# Shaping a minibinder against adenylyl-sulfate kinase

A glutamate sat in the middle of an exposed strand of adenylyl-sulfate kinase, flanked by a valine and a leucine, with its backbone available to pair with another protein. That strand and a neighboring helix formed the site for a series of 63-residue minibinders. Every structure and binding outcome described here came from computer prediction rather than measurement.

Target sequence: MRENEPHRTGPVLIVIGGLPATGKSTVGRAVARRLGGSCLGIGTTRQSLYAFAEHGGDTDTLRHAVTHGLGYSVAYALVEDLLSQGQCVFAECVNSRKATRDAWAALARRTEARFHEVELLCPDPTEHDYWRTAGRALAEP

Starting binder: PKYIFYLYGKYGHWLVLILLAYFREAGPLADILSVEYKRDKDGNPYYEIVIEDNGWMAAVAAQ

Backbone model:
């Protein structure tokens, strides 16, 4: 018997971070399918909000809100709802700021979810070194 | 191209095993180059997994 292996009986939050264009969503969806979980991407919530702005919303105000984290705020609420239902959730986002990393951790704690952070780097080690040495302060696209 | 995974969290080894099994199912489309258990500058433990993508990403994206 493997006594040190955890028994998986509750919600799980896995946050997959990395720079844009690293294939995070593709990997996240593939791994989530294998594990029977749901994958939610911050790019999806951001694009939905931008699409709304293009079709009749207050374009400048909404675009400003999205560039200042509205997509994350929406995603946090959706993910918390899913975790509260006992689901396994893969959240895919750039996740470069300490504030977003802390928010995910707090969310997992509130829902008593097991919490894993994954950072994906591809395909240029120079981009990785730059990102880590620049403090991950670069804005999301 | 290479994909590098940095995995943090209590009991992270089970997620490592799941990811390795997943990439082994990719067959020749992905090579597992290394798996290392390390600590960052603040002493936090993590796993580093390096994968060589030999066509895996393109195959998954084409569905």
């Amino acid at each position: 018997m493997r006594e040190n292996e955890p028994h998986r009986t509750g919600p799980v939050l896995i946050v997959i971070g990395g720079l844009p264009a690293t294939g995070k969503s593709t990997v996240g969806r593939a791994v989530a399918r294998r594990l029977g979980g749901s994958c939610l991407g911050i790019g999806t919530t951001r694009q939905s909000l931008y699409a709304f702005a293009e079709h009749g919303g207050d374009t400048d105000t909404l675009r400003h809100a999205v560039t200042h984290g509205l997509g994350y705020s929406v995603a946090y609420a959706l993910v918390e709802d899913l975790l509260s239902q006992g689901q396994c959730v893969f959240a895919e986002c750039v996740n470069s700021r300490k504030a977003t990393r802390d928010a995910w951790a707090a969310l997992a704690r509130r829902t008593e979810a097991r919490f894993h952070e994954v950072e994906l780097l591809c395909p240029d080690p120079t981009e990785h070194d730059y990102w880590r040495t620049a403090g991950r302060a670069l804005a999301e696209p | 191209p290479k994909y590098i995974f940095y995995l943090y969290g209590k009991y992270g080894h089970w997620l490592v095993l799941i990811l390795l099994a997943y990439f082994r199912e990719a067959g020749p489309l992905a090579d597992i180059l290394s798996v290392e258990y390390k600590r960052d500058k603040d002493g936090n433990p993590y796993y580093e997994i390096v994968i060589e993508d030999n066509g895996w990403m393109a195959a998954v994206a084409a569905q």

The glutamate was the target's E119. The binder's first strand lay alongside it, with I4, Y6 and Y8 making backbone hydrogen bonds to target L121, E119 and E117, respectively. The binder's first helix reached from target H116 across to V31, R34 and L35, while its second helix covered target T26 and V27. Each design below swapped one or two binder residues in the running best, beginning with this starting binder.

## Y6F and L7M

The predicted effect of Y6F with L7M was neutral for binding, so the start remained the running best. On the binder's first strand, F6 lacked tyrosine's hydroxyl but kept the backbone bond to target E119 and the packing against E119 and L121. M7 rested on target V118, just as leucine had.

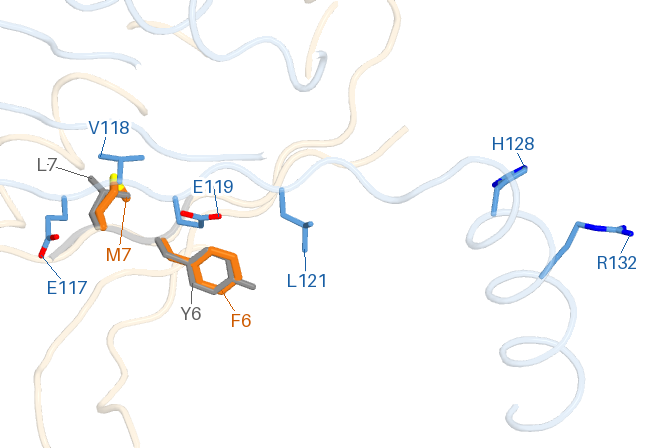
Y6F and L7M beside target V118, E119 and L121, with old side chains in gray, new ones in orange and target residues in blue. Each close-up shows one of several predicted models, with close polar atoms joined by dashes; the text goes by what most predictions agree on, which may be fewer bonds.

## G9Y and W14Y

Together, G9Y and W14Y made the design bind worse in the prediction. The loop residue G9 had grazed target F115 and H116, while W14, on the first helix, had packed against target V12, R114 and H116 and hydrogen-bonded to the histidine. The new complex could not be placed reliably, leaving the cause open.

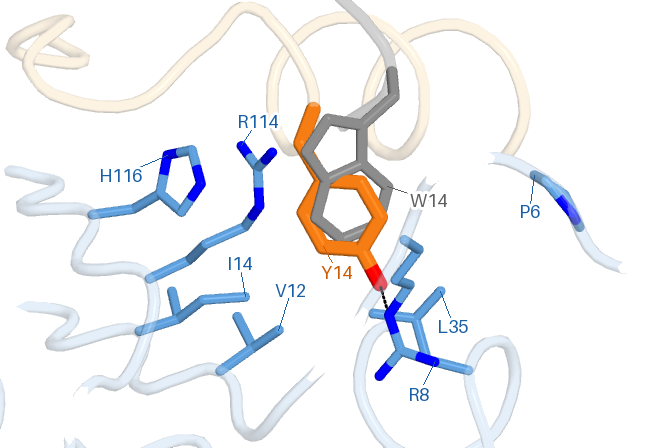
W14Y among target residues including V12, R114 and H116.

## I4G and E25Y

With I4G and E25Y introduced, the computed affinity fell. No dependable pose emerged, but glycine removed the strand side chain that had covered target L121, and tyrosine removed the first-helix charge that had paired with target R34. Either loss could have mattered.

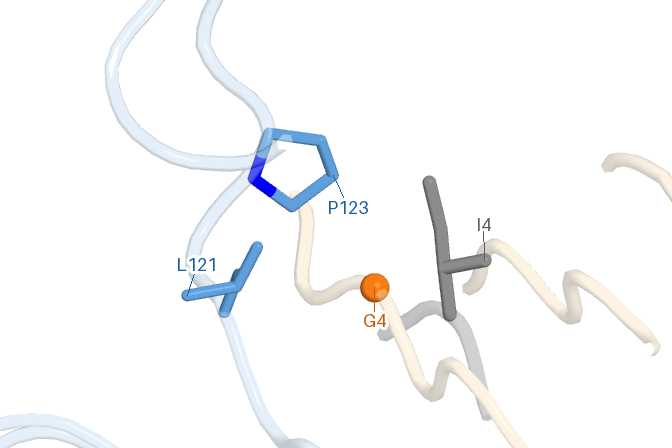
I4G next to target L121 and P123.

## Y3E and Y8N

The sequence containing Y3E and Y8N was predicted to bind far more loosely. Y3 had leaned on target L120 and C122, and Y8 had paired with the backbone of target E117. Glutamate and asparagine generally suit strands less well than tyrosine, which may have hurt, but the new pose was too uncertain to say.

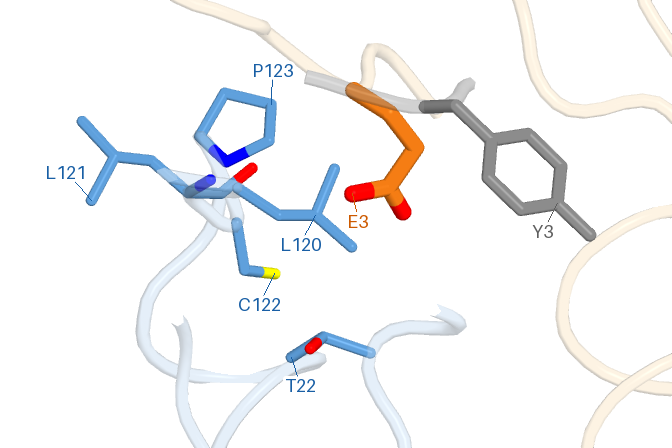
Y3E near target L120, L121 and C122.

## G12A and I18D

G12A and I18D had a favorable predicted effect on binding, and this design became the running best. Both sat in the first helix. D18 kept isoleucine's contact with target L35 and added a salt bridge to target R8, while the binder's Y11 settled against target H7.

A12 only brushed target H116, as glycine had, though alanine may have steadied the helix. The new charge pair and a firmer helix were both plausible contributors, and neither swap was tested alone.

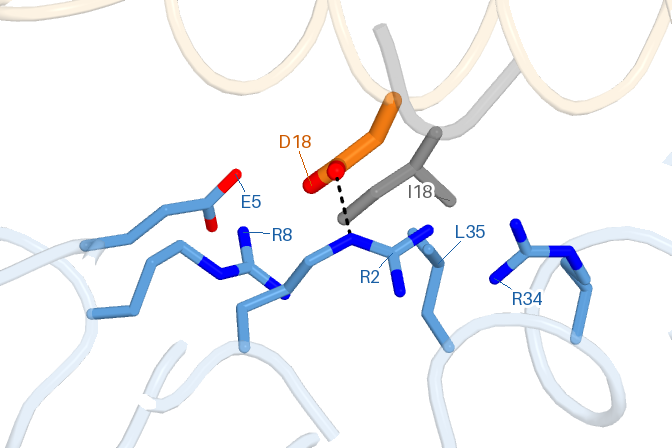
I18D with target R8, R34 and L35.

## D42I

D42I left the binder's modelled grip about the same and was not carried forward. Neither aspartate nor isoleucine made a lasting target contact from this loop, which probably explained why so large a chemical change mattered so little.

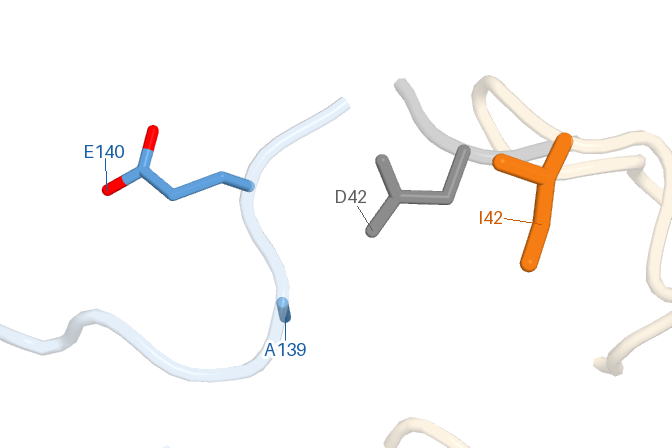
D42I shown with target A139 and E140.

## Y22V and A61T

With Y22V and A61T in place, predicted affinity held steady, and the running best stood. On the first helix, Y22 had lain against target A30 and R34, whereas valine met A30 and V31. T61, on the second helix, just reached target T26. The binder's D18 and A21 picked up contacts with target R34, perhaps making up for the missing ring.

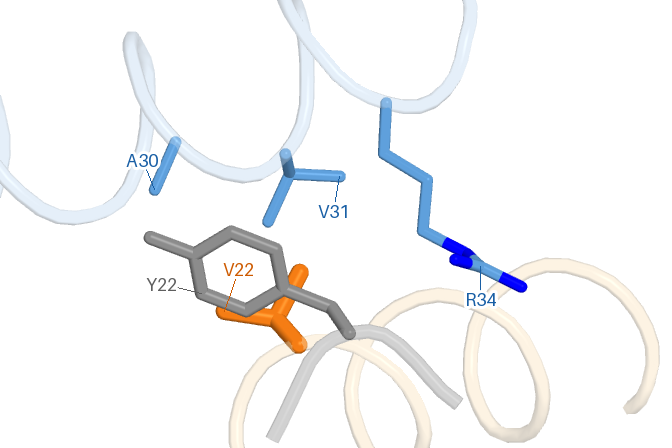
Y22V facing target A30, V31 and R34.

## Y3L and Y6K

The sequence carrying Y3L and Y6K bound far more tightly in the prediction and became the running best. L3 gave up tyrosine's packing on target L120 and C122 and only skimmed L121. K6 preserved the backbone bond and packing with target E119 and also lay against L121. Elsewhere, binder Y8 gained packing on target E117, and binder W14 on target R8.

Lysine offers a long carbon chain and a positive tip, a plausible match for a strand bearing leucine and glutamate. No salt bridge from K6 appeared, however, and the gain belonged to the pair of swaps.

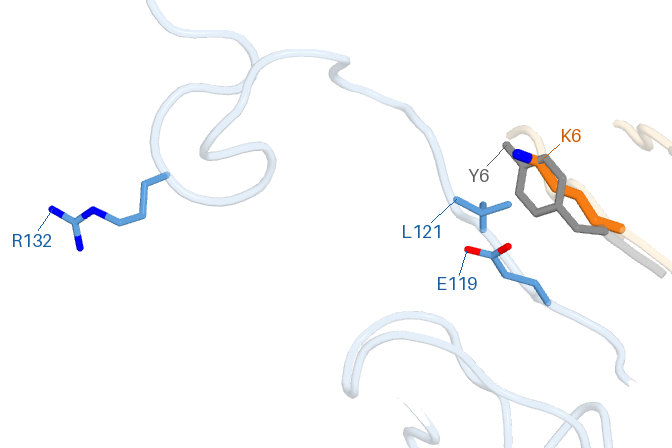
Y6K with target E119, L121 and R132.

## Y8A and Y11W

The computed effect of Y8A with Y11W was strongly unfavorable for binding. A8 kept its backbone pairing with target E117 but lost tyrosine's packing there, along with a hydrogen bond to target H116. In the following loop, W11 traded tyrosine's contact with target H7 for a glancing one with H116. Keeping the backbone paired was apparently not enough.

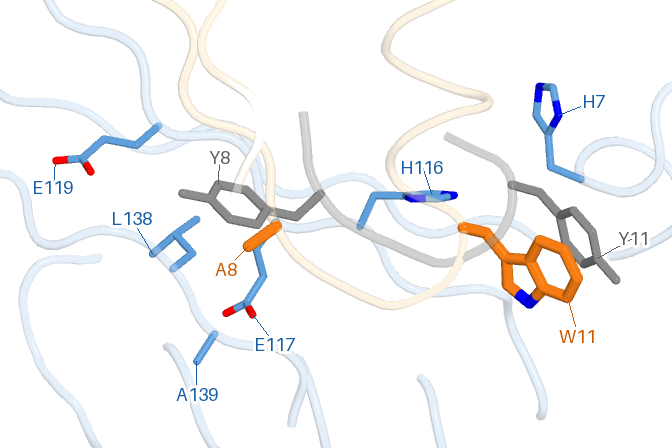
Y8A and Y11W near target H7, H116 and E117.

## Y22V

On its own, Y22V made the running best bind worse in the model. Tyrosine had spanned target A30, V31 and R34, while valine reached only R34, and the salt bridge from binder D18 to target R8 disappeared. The broad ring seemed useful here, although the earlier neutral result with A61T suggested that its value depended on the surrounding sequence.

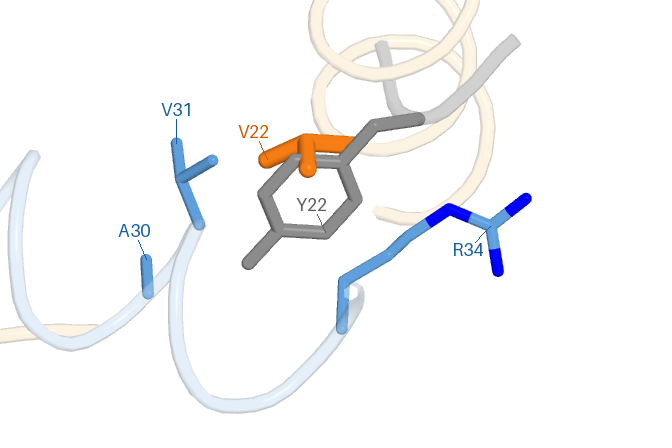
Y22V alongside target A30, V31 and R34.

## K6F and Y8H

With K6F and Y8H introduced, predicted affinity fell sharply. Both residues stayed paired with the target strand, and they even added contacts, F6 with target A134 and H8 with target L138. More contact thus did not mean a better design. Losing lysine's charge, or the hydrogen bond from Y8 to target H116, may have outweighed the extra packing.

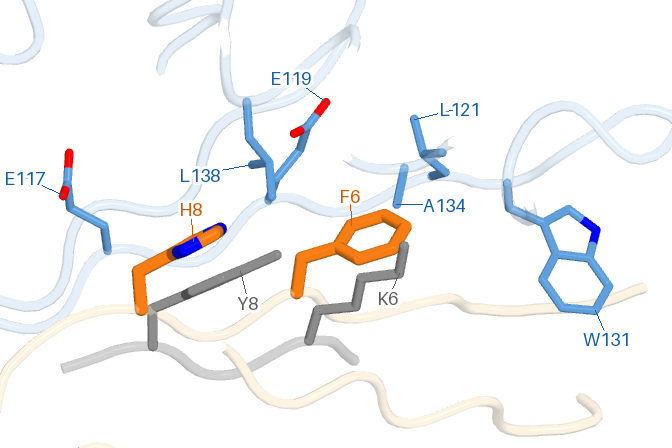
K6F and Y8H with target E117, E119, A134 and L138.

## W14T and A61F

The design containing W14T and A61F was expected to bind much more loosely. W14 had touched target H7, R8 and H116 and hydrogen-bonded to H116, but the short threonine scarcely reached target P6. F61 lost alanine's faint contact with target T26, and binder D18 lost its bridge to target R8. The contacts pointed toward position 14, without isolating it.

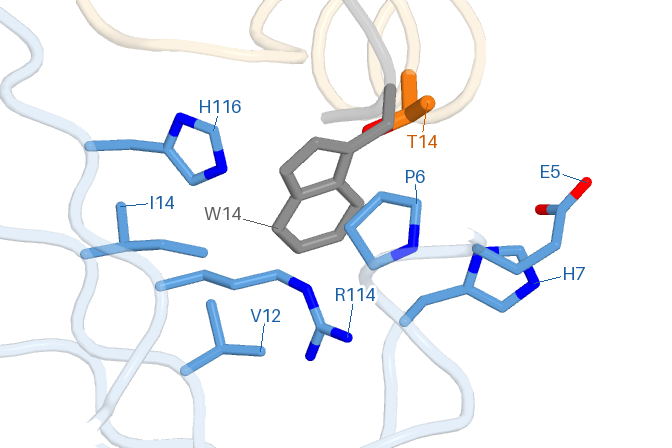
W14T among target P6, H7, R114 and H116.

## K6Y and L19Y

K6Y and L19Y had a strongly unfavorable effect on predicted binding. Y6 kept lysine's contacts with target E119 and L121, and Y19, on the first helix, still met target V31. Binder Y22 lost its own contact with V31, however, and binder M57 left target V27, so the larger residue at 19 may have crowded the helices. This was also another steep drop in a design that removed K6.

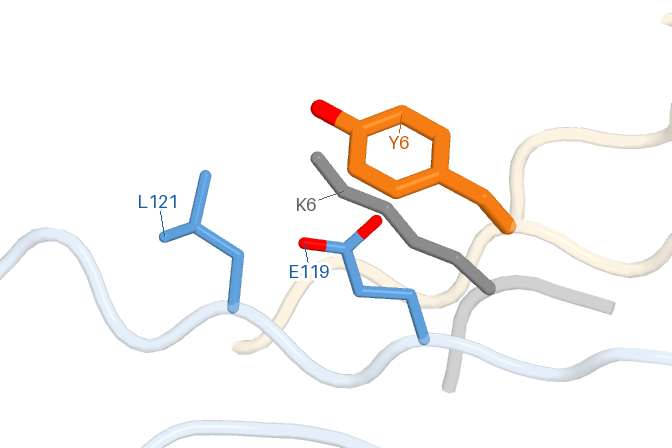
K6Y beside target E119 and L121.

## L7Y and Y11R

L7Y and Y11R made the modelled binding much worse. Y7 still sat on target V118, while R11 met target P6 where tyrosine had met H7. Binder D18 also ended up near target E5, putting like charges together. That repulsion or the added bulk at position 7 could have contributed.

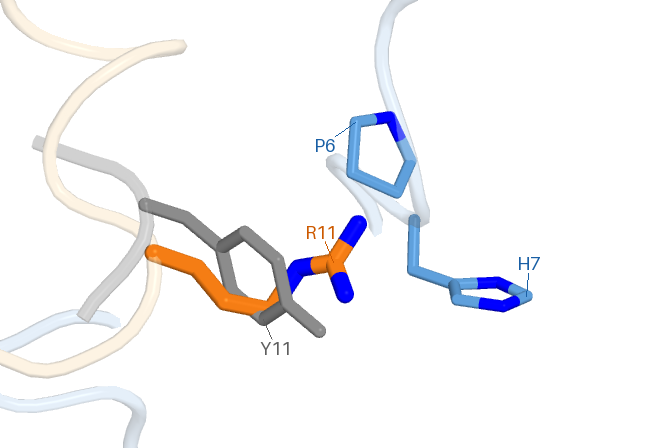
Y11R near target P6 and H7.

## L17G and M57R

With L17G and M57R introduced, computed affinity held about level, and neither swap was kept. Position 17, on the first helix, had no regular target contact before or after. On the second helix, R57 retained methionine's packing on target V27, dropped T26, and gained a hydrogen bond to the target's T22 backbone and a salt bridge to its E127. Contacts lost by binder Y8 and Y11 may have offset those gains.

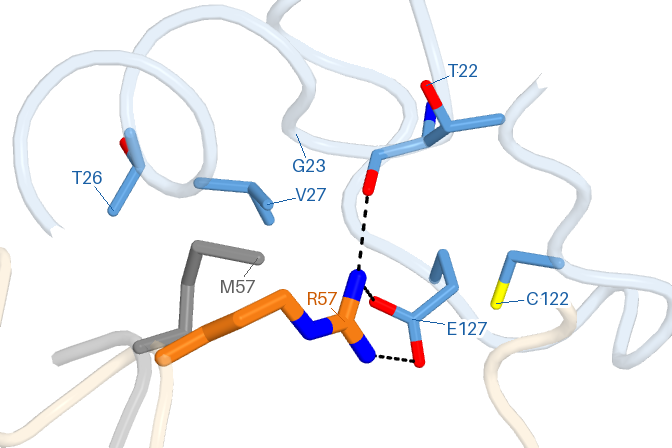
M57R with target T22, T26, V27 and E127.

## I4W

The sequence containing I4W bound more loosely in the prediction. Tryptophan made the same backbone bond to target L121 and packed on L121 and P123 as isoleucine had, so the local contacts did not explain the decline. Isoleucine's compact, branched shape may simply have suited this strand position better.

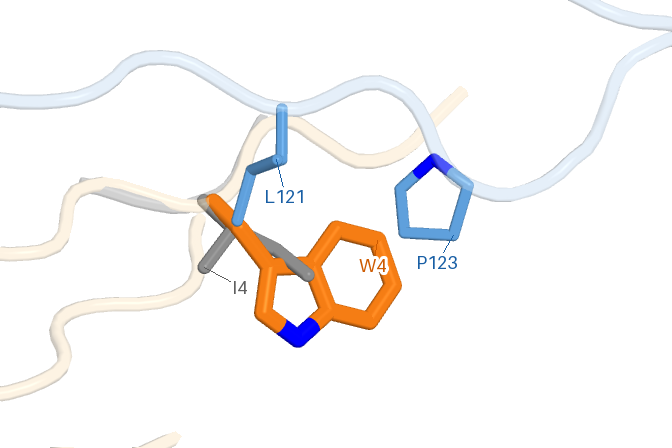
I4W beside target L121 and P123, with the old binder laid onto the new pose.

## W14E

The predicted effect of W14E was favorable for binding, making this design the running best. Glutamate gave up tryptophan's contacts with target H7, R8 and H116 and formed a salt bridge with target R114. Binder Y11 also moved from target H7 onto R114. This swap stood alone, so the gain was its own, and it suggested that a well-placed charge served this basic patch better than a large ring.

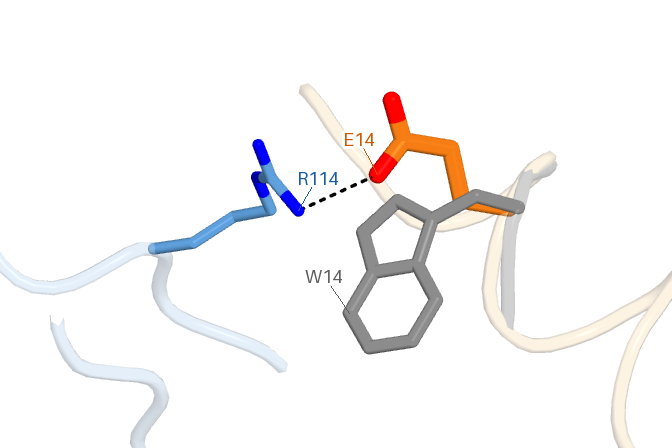
W14E and target R114, with the old binder laid onto the new pose.

## E14Q and Q63S

E14Q and Q63S made the design bind worse by prediction, and the running best was unchanged. Q14 still reached target R114, but through a hydrogen bond in place of the salt bridge. At the binder's tail, S63 hydrogen-bonded to target R33 as glutamine had. Since glutamine nearly matches glutamate in shape, the missing charge at 14 was the likelier cause, though Q63S could not be excluded.

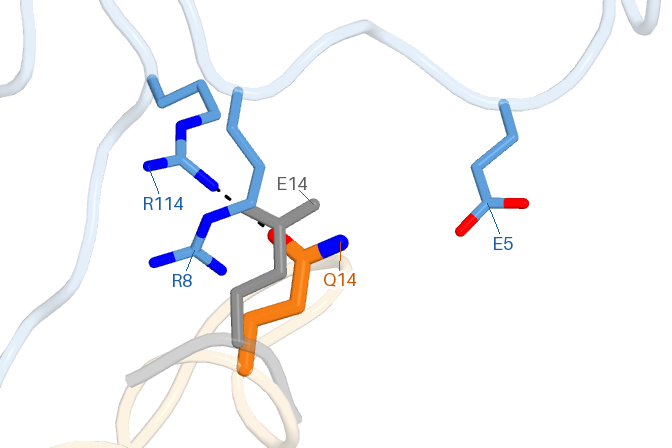
E14Q with target E5, R8 and R114.

## The overall best design

The best design carried Y3L, Y6K, G12A, W14E and I18D. It was predicted to bind far better than the start, with a confidently modelled interface.

Final binder: PKLIFKLYGKYAHELVLDLLAYFREAGPLADILSVEYKRDKDGNPYYEIVIEDNGWMAAVAAQ

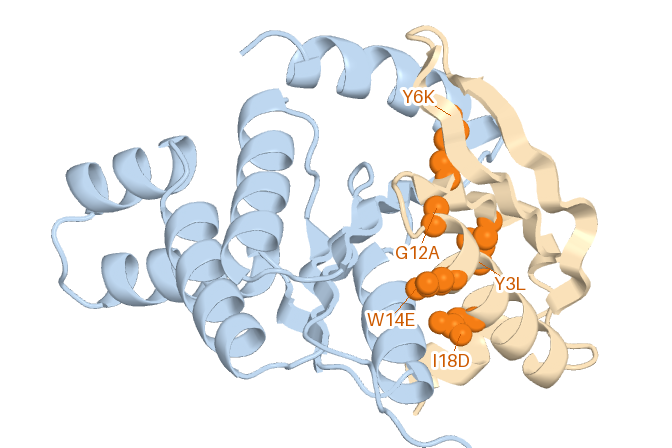
The whole final complex, with the target in pale blue, the binder in pale orange and side chains that differ from the start as orange spheres.

## What this target wanted from a binder

The predictions favored a binder strand paired through positions 4, 6 and 8 with target L121, E119 and E117. Its preferred side chains were a compact, branched isoleucine at 4, a positive lysine at 6 and a tyrosine at 8, though the evidence for the latter two came from paired swaps. Between them, the binder's hydrophobic F5 and L7 covered target V27, L120 and V118.

On the binder's helices, the favored pattern was hydrophobic packing bordered by acids. L15 met target H116, while L19, Y22, W56, M57 and V60 covered the target helix around T26, V27, A30 and V31. Binder E14 paired with target R114, the clearest case for a particular charge, and binder E25 paired with target R34. The binder's D18 rested on target L35, although its earlier bridge to R8 was not among the final contacts.

The predictions argued against tryptophan at binder position 4 and, in at least one background, valine at 22. Paired swaps also cautioned against trading K6 for an aromatic ring, replacing Y8, neutralizing E14, or enlarging L7 or L19 to tyrosine. Overall, they favored side chains matched to the local charge and shape over those that merely added contact.